# Reshaping a nanobody against a Zobellviridae coil containing protein

The surface covered by this nanobody is almost entirely helical. It belongs to a coil containing protein from unclassified Zobellviridae, possibly a single domain of it, and mixes aliphatic and aromatic side chains with small polar and acidic ones.

Target sequence: MTNKVLVSITVGTQEVLDSYGDAYLDSVTNSVILEMTDTWGGASLVCVHGGYMHDDGTFIEEPSHRFEVMVDGTESNLQALRDWAAVVADLYEQVCVLYTEQVLQVGVLINRK

Starting nanobody: QVQLQESGGGLVQAGGSLRLSCAASERSAFSKAAGWFRQAPGREREFLAQIDSRGDSTYYAESVKDRTTISRDNAKNTVYLEMNNLNADDTGIYFCAASEFYVVSKQRYYDYWGQGTQVTVSS

Predicted complex (target, then binder):
Amino acid sequence: MTNKVLVSITVGTQEVLDSYGDAYLDSVTNSVILEMTDTWGGASLVCVHGGYMHDDGTFIEEPSHRFEVMVDGTESNLQALRDWAAVVADLYEQVCVLYTEQVLQVGVLINRK
Amino acid sequence: QVQLQESGGGLVQAGGSLRLSCAASERSAFSKAAGWFRQAPGREREFLAQIDSRGDSTYYAESVKDRTTISRDNAKNTVYLEMNNLNADDTGIYFCAASEFYVVSKQRYYDYWGQGTQVTVSS
Repeated sequence: MTNKVLVSITVGTQEVLDSYGDAYLDSVTNSVILEMTDTWGGASLVCVHGGYMHDDGTFIEEPSHRFEVMVDGTESNLQALRDWAAVVADLYEQVCVLYTEQVLQVGVLINRK
Repeated sequence: QVQLQESGGGLVQAGGSLRLSCAASERSAFSKAAGWFRQAPGREREFLAQIDSRGDSTYYAESVKDRTTISRDNAKNTVYLEMNNLNADDTGIYFCAASEFYVVSKQRYYDYWGQGTQVTVSS
């Protein structure tokens, strides 16, 4: 038995918005959510706004989408999600995405009474 | 094995319409996404339209969205493309494709492809 891991993939949305508009962004975002739901059982979208510094010292501020999913922390799942993160970068026309893994002490669904 | 077969191509007069069909050998072929692409002589394959498994989510290339409709008939395991107001630039081979993923517009994510059907628009 392995711990649950919360995986998040954060990707900038400004390039897609500027190049293709809202309809394309919505379509890509829906595709990402549907694929993660089918493959790993769920996906949460958090819309964020962040700032970061380019290697050349330029400050970048942009809207981003963060996709989150809780999975069993097997090497197979985590490698598949890392590979998927690269696909997400490609779909959003980004050079890279922020990929994080957070090992959870507990990650369960609790049924209603 | 998934096999896709396009039909409905041929010679069309400018200003006319086309209606293409794509039948799949297995119901699972269109379980997630289906799309239409075309390839004009001497050009790269171009995305036209995509529809997901629910039939509610469609996406169209900007260049054709005002005159193009993608639809599906789950009972016949078939996806359709209708395009109106054709011109000579619409001449090419039209391809049906299906994906095991929900994708938008990128042909590299489509897993299954038909052989294509020729559409020729005469002036």

All structures and outcomes described here were computed, and none was measured. Residues are numbered sequentially along each chain, not by an antibody scheme. Every change was made in the nanobody, and each design was compared with the baseline, the best design up to that point.

## Design 1: R54V/S105I/R108K

R54V lay in CDR2, and S105I and R108K in CDR3. The starting nanobody could not be placed reliably on the target, so the old residues had no assignable partners. Together, the changes improved predicted binding and were carried forward.

V54 rested against target L34, I105 lay against target Y24, and K108 formed a salt bridge with target D90. Two nonpolar contacts and a charge pair plausibly anchored the complex, although their contributions could not be separated.

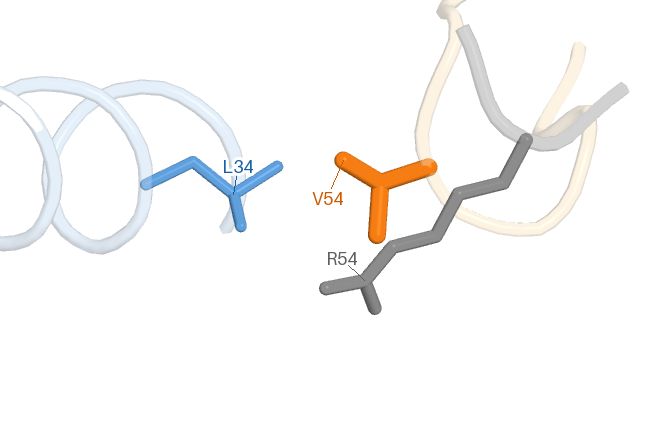
R54V beside target L34, with the old side chain in gray, the new one in orange and the target in blue. Only one of the repeated predictions is pictured each time, with dashes for its possible hydrogen bonds; a bond that most other predictions lack is treated as absent in the text.

## Design 2: Y102R

Y102 in CDR3 lay against target S31, L34, E35 and D38, with a backbone hydrogen bond to E35. Against the baseline, the Y102R variant lost on predicted affinity.

The model no longer settled on a binding position. Arginine might have seemed suited to the acidic neighbors, but the flat ring was probably the better fit against this helix.

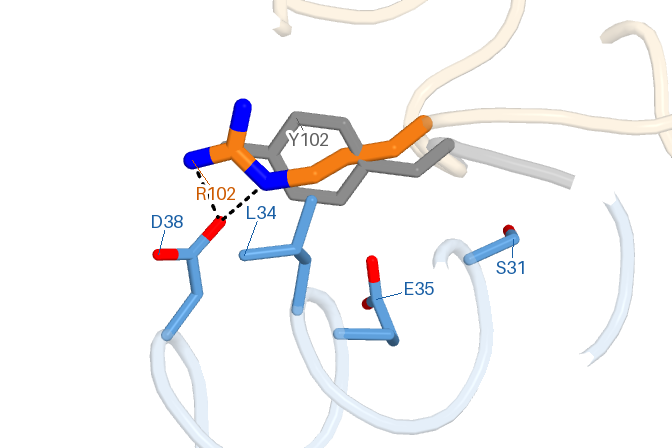
Y102R with target S31, L34, E35 and D38.

## Design 3: D52I

D52 in CDR2 only grazed target L34. By the model's reckoning, D52I made a stronger binder, and it joined the baseline.

I52 made light contact with target N30, S31 and L34. The benefit may have come from replacing a carboxylate, which is costly to shield from water, with a hydrocarbon next to the leucine.

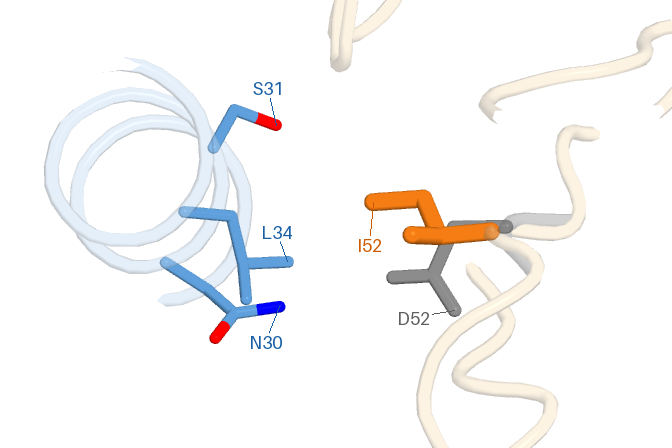
D52I with target N30, S31 and L34.

## Design 4: Q107D

Q107 in CDR3 had no lasting contact with the target. Q107D left the nanobody about equally potent in predicted binding and was not kept.

D107 also stayed clear of the target, which probably explained why the added charge mattered so little.

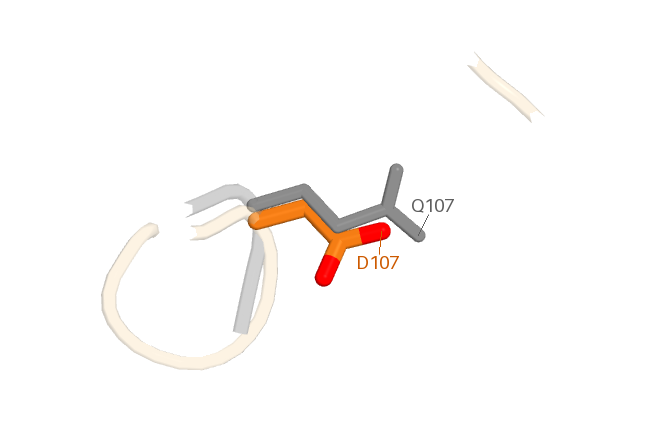
Q107D, with no target residue near enough to be drawn.

## Design 5: S28T/F101L/V104G/Y110F

In CDR3, F101 lay against target E35. V104 and Y110 in the same loop, and S28 in CDR1, had no regular partners on the target. Of the variant and the baseline, the better predicted binder was the variant, so all four changes were retained.

L101 still met target E35, and the other three positions remained out of contact. The contacts did not explain the gain, and no single change could be credited.

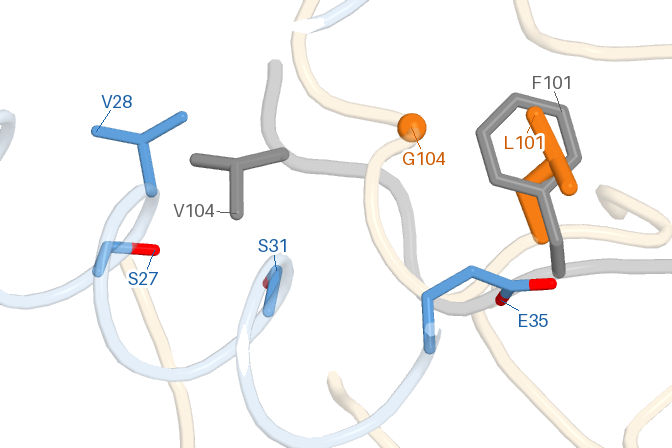
F101L and V104G with target S27, V28, S31 and E35.

## Design 6: G55D

G55 in CDR2 did not engage the target. G55D hardly moved predicted binding, and glycine stayed.

D55 brushed target N30 and L34, apparently too lightly to matter.

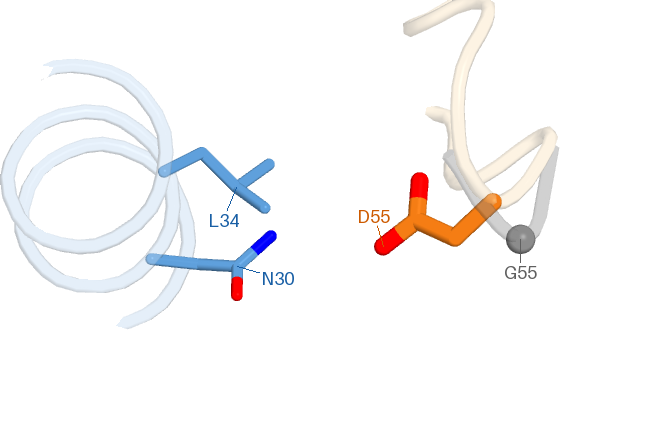
G55D with target N30 and L34.

## Design 7: V103I

V103 in CDR3 sat against target S31, V32, W84 and L91. The V103I variant won on predicted affinity and became the baseline.

I103 had fewer partners, target W84 and L91, but its extra carbon may have filled that hydrophobic site better. The wider interface also shifted. Nanobody Q50 and S57 gained hydrogen bonds to target S27 and N30, respectively, while target E35 lost its salt bridge with nanobody K32 and its packing with nanobody Y102.

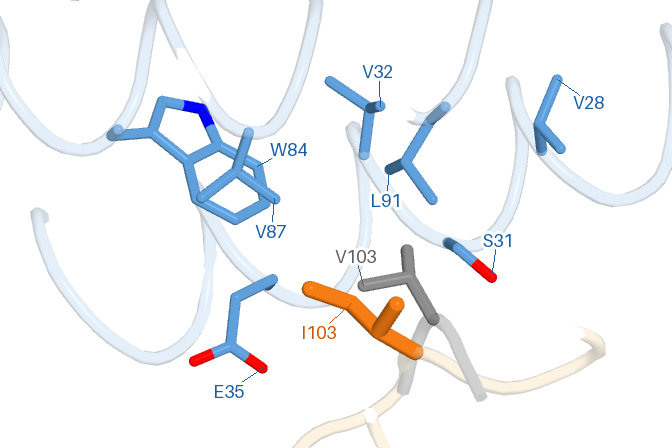
V103I among target V28, S31, V32, E35, W84, V87 and L91.

## Design 8: G55D

The same change was tried on the new baseline, where G55 still had no target partner. The model rated the variant about as good a binder as the baseline, and it was set aside.

This time D55 formed a hydrogen bond to target N30, and nanobody I103 gained contact with target S31. A hydrogen bond at an exposed edge may merely replace one made to water.

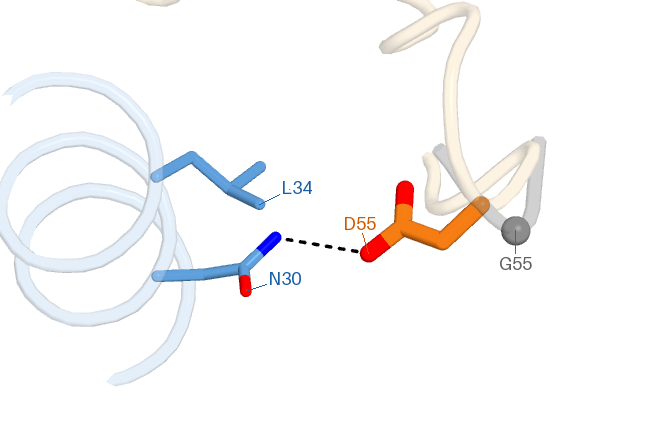
G55D on the later baseline, with target N30 and L34.

## Design 9: G104W

G104 in CDR3 just reached target S31. G104W rendered the nanobody far less potent in predicted binding.

Despite its size, W104 only skimmed target S27 and S31. Nanobody S57 lost its hydrogen bond to target N30, and the salt bridge from nanobody K32 to target E35 returned. Valine had been accommodated here earlier, so the likely problem was the bulk of the indole rather than a strict need for glycine.

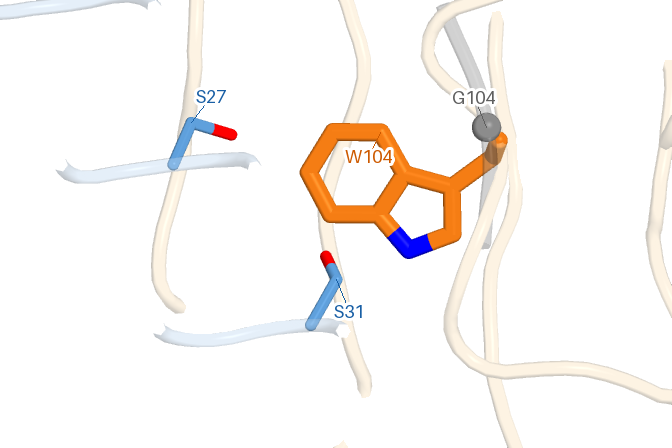
G104W with target S27 and S31.

## Design 10: L101P

L101 in CDR3 rested against target E35. Between the baseline and L101P, the baseline was by far the better predicted binder.

The variant had no dependable placement on the target. Both phenylalanine and leucine had served here, whereas proline restricts the backbone and may have distorted the loop that also carried Y102 and I103.

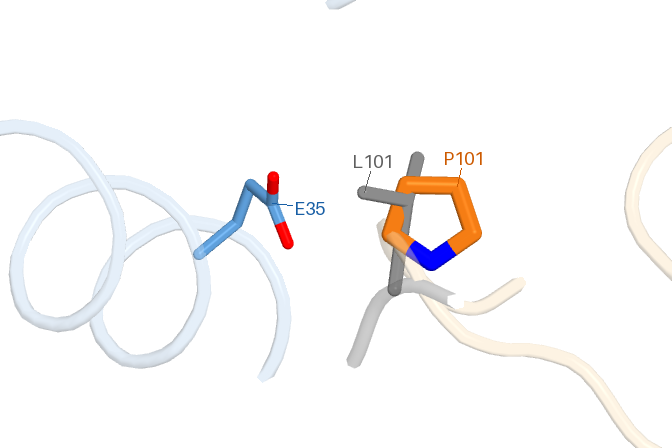
L101P with target E35.

## Design 11: V54R/I103V/I105V/K108E

In the baseline, V54 contacted target L34, I103 met target W84 and L91, I105 met target Y24, and K108 paired with target D90. The four changes together severely impaired predicted binding.

R54 and V105 kept the same partners, and V103 added target S31, but E108 put a negative charge beside target D90. Nanobody K32 regained target E35, Y102 packed against target S31 and E35, and S57 lost target N30. Charge repulsion was a likely contributor, though not an isolated one, and valine at 103 had already fared worse than isoleucine.

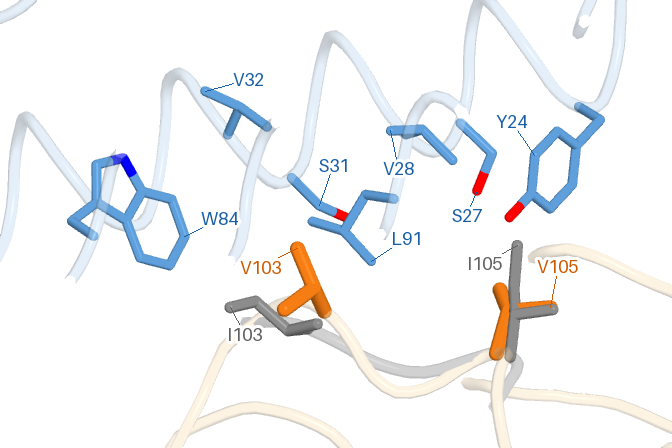
I103V and I105V with target Y24, S27, V28, S31, V32, W84 and L91.

## Design 12: I52P

I52 in CDR2 lightly contacted target N30, S31 and L34. The I52P variant lost heavily on predicted affinity.

P52 held none of those contacts, although nanobody K32 and Y102 both picked up target E35. Nonpolar character alone seemed insufficient: proline lacks isoleucine's reach and may have bent the start of the loop.

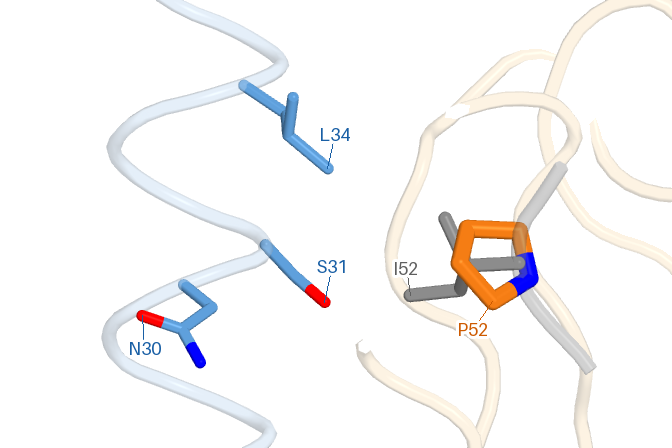
I52P with target N30, S31 and L34.

## Design 13: Y59D

Y59 in CDR2 spread across target A23, Y24 and S27. By the model's estimate, Y59D was a much weaker binder than the baseline.

D59 made only a hydrogen bond to target S27. Nanobody S57 lost its bond to target N30, while K32 and Y102 gained target E35. One polar link apparently could not replace the broad face of a ring.

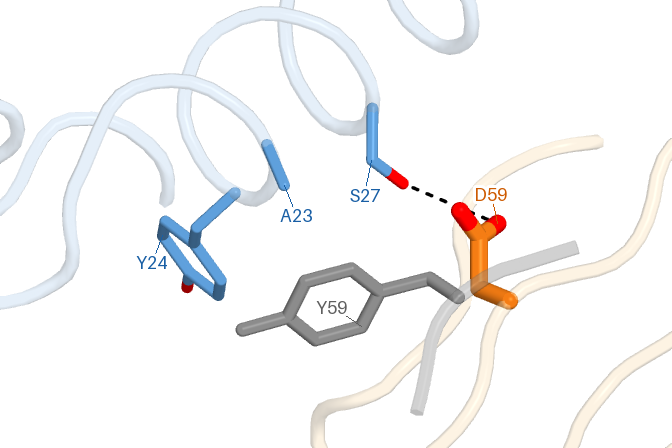
Y59D with target A23, Y24 and S27.

## Design 14: Y102F

Y102 in CDR3 now made backbone hydrogen bonds to target S31 and E35 and lay against target L34 and D38. Y102F left predicted potency essentially unchanged, and tyrosine was retained.

F102 reproduced all these contacts. Taken with Y102R, this suggested that the ring mattered and the hydroxyl was dispensable.

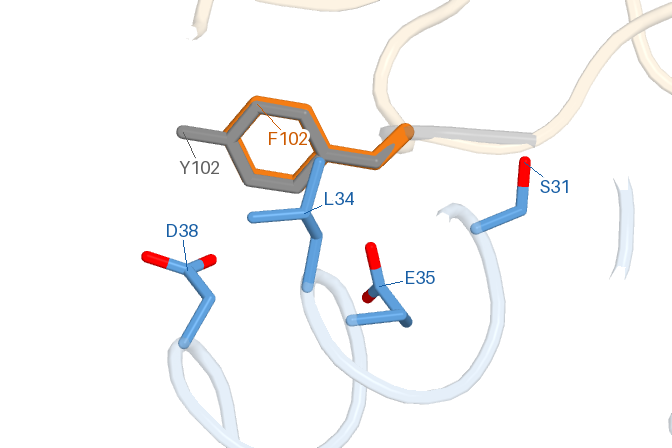
Y102F with target S31, L34, E35 and D38.

## Design 15: V54Y/I103V/I105V/K108E

As before, V54 touched target L34, I103 target W84 and L91, I105 target Y24, and K108 target D90. The better predicted binder, by a wide margin, was the baseline.

Y54 still met target L34, V103 added target S31, V105 stayed on target Y24, and E108 again faced the like charge of target D90. Nanobody K32 regained target E35, and S57 lost target N30. Since the outcome was similar with arginine or tyrosine at 54, the three shared changes were the likelier cause, though both larger residues might also have fitted poorly.

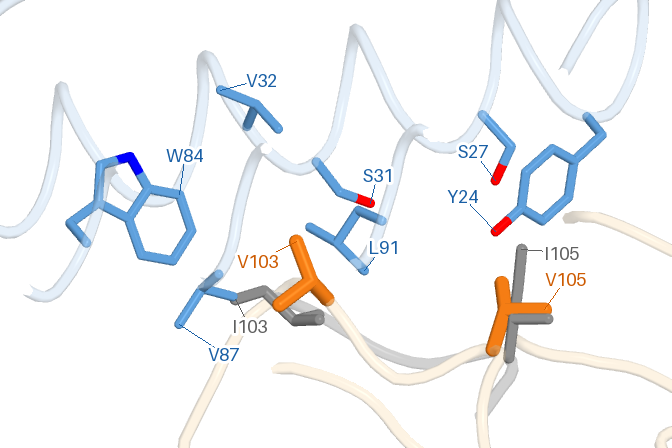
I103V and I105V with target Y24, S27, S31, V32, W84, V87 and L91.

## Design 16: A33L

A33 in CDR1 made no persistent contact with the target. A33L improved predicted binding and was carried forward.

L33 made none either, but nanobody I52 settled against target L34, Y102 against target E35, and I103 against target S31. The leucine probably acted indirectly, supporting the loops that did touch the target.

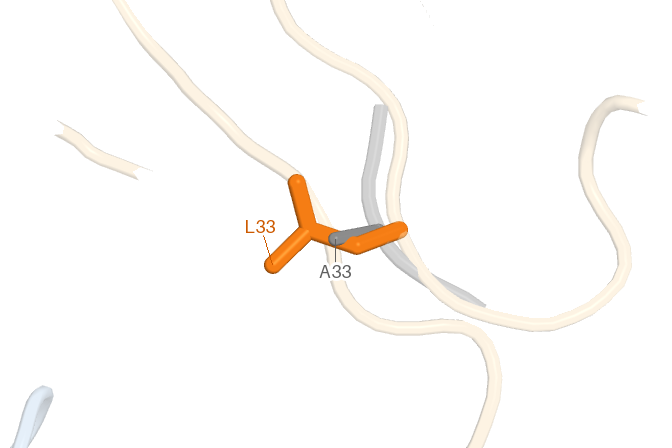
A33L, with no target residue close enough to appear.

## Design 17: Y59V

Y59 in CDR2 still covered target A23, Y24 and S27. Against the baseline, Y59V fell far behind on predicted affinity.

V59 only grazed target S27, and nanobody Q50 lost its hydrogen bond to that serine. With both a charged and a nonpolar replacement faring badly, the site seemed to need tyrosine's size and flat shape.

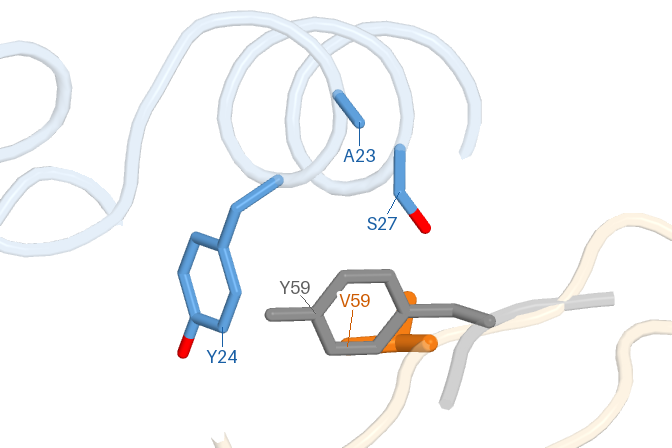
Y59V with target A23, Y24 and S27.

## The resulting nanobody

Design 16 was the best overall, with a confidently modelled interface and far better predicted binding than the start. It carried S28T/A33L/D52I/R54V/F101L/V103I/V104G/S105I/R108K/Y110F.

Final sequence: QVQLQESGGGLVQAGGSLRLSCAASERTAFSKLAGWFRQAPGREREFLAQIISVGDSTYYAESVKDRTTISRDNAKNTVYLEMNNLNADDTGIYFCAASELYIGIKQKYFDYWGQGTQVTVSS

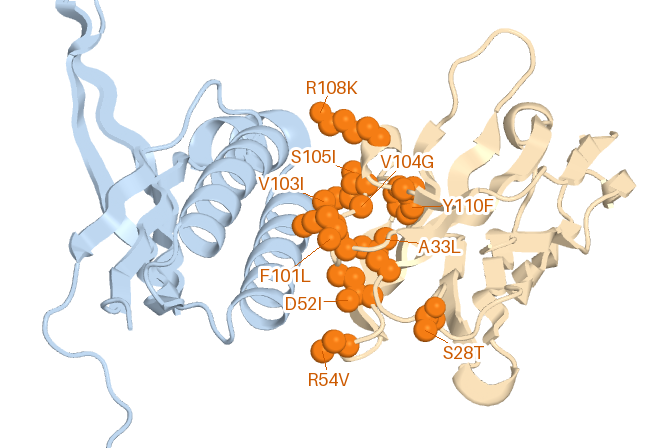
The final complex, with the target in pale blue, the nanobody in pale orange and side chains that differ from the start as orange spheres.

## What this target asks of a binder

The predictions favored nonpolar side chains laid along the helices. Nanobody position 59 called for tyrosine across target A23, Y24 and S27, and position 102 for tyrosine or phenylalanine against target L34 and D38. Isoleucine was preferred at 103, against target W84 and L91, and at 52, against target L34, with leucine at 33 as likely support. Nanobody V54, L101 and I105 covered target L34, E35 and Y24, although their individual benefits were not isolated.

Polar contacts completed the modelled interface. Nanobody K106 paired with target D90 and E93, K108 with target D90, and K32 with target D38. Nanobody Q50 hydrogen-bonded to target S27, and Y109 to target D90 while resting on target V87 and L91. Of these positions, only 108 was varied, and never alone.

The predictions disfavored proline at nanobody positions 52 and 101, tryptophan at 104, arginine at 102, small residues at 59 and, probably, an acid at 108. They were largely indifferent to aspartate at 55 or 107. An added hydrogen bond or salt bridge was no guarantee of stronger predicted binding, and well-fitted nonpolar surface was the better guide.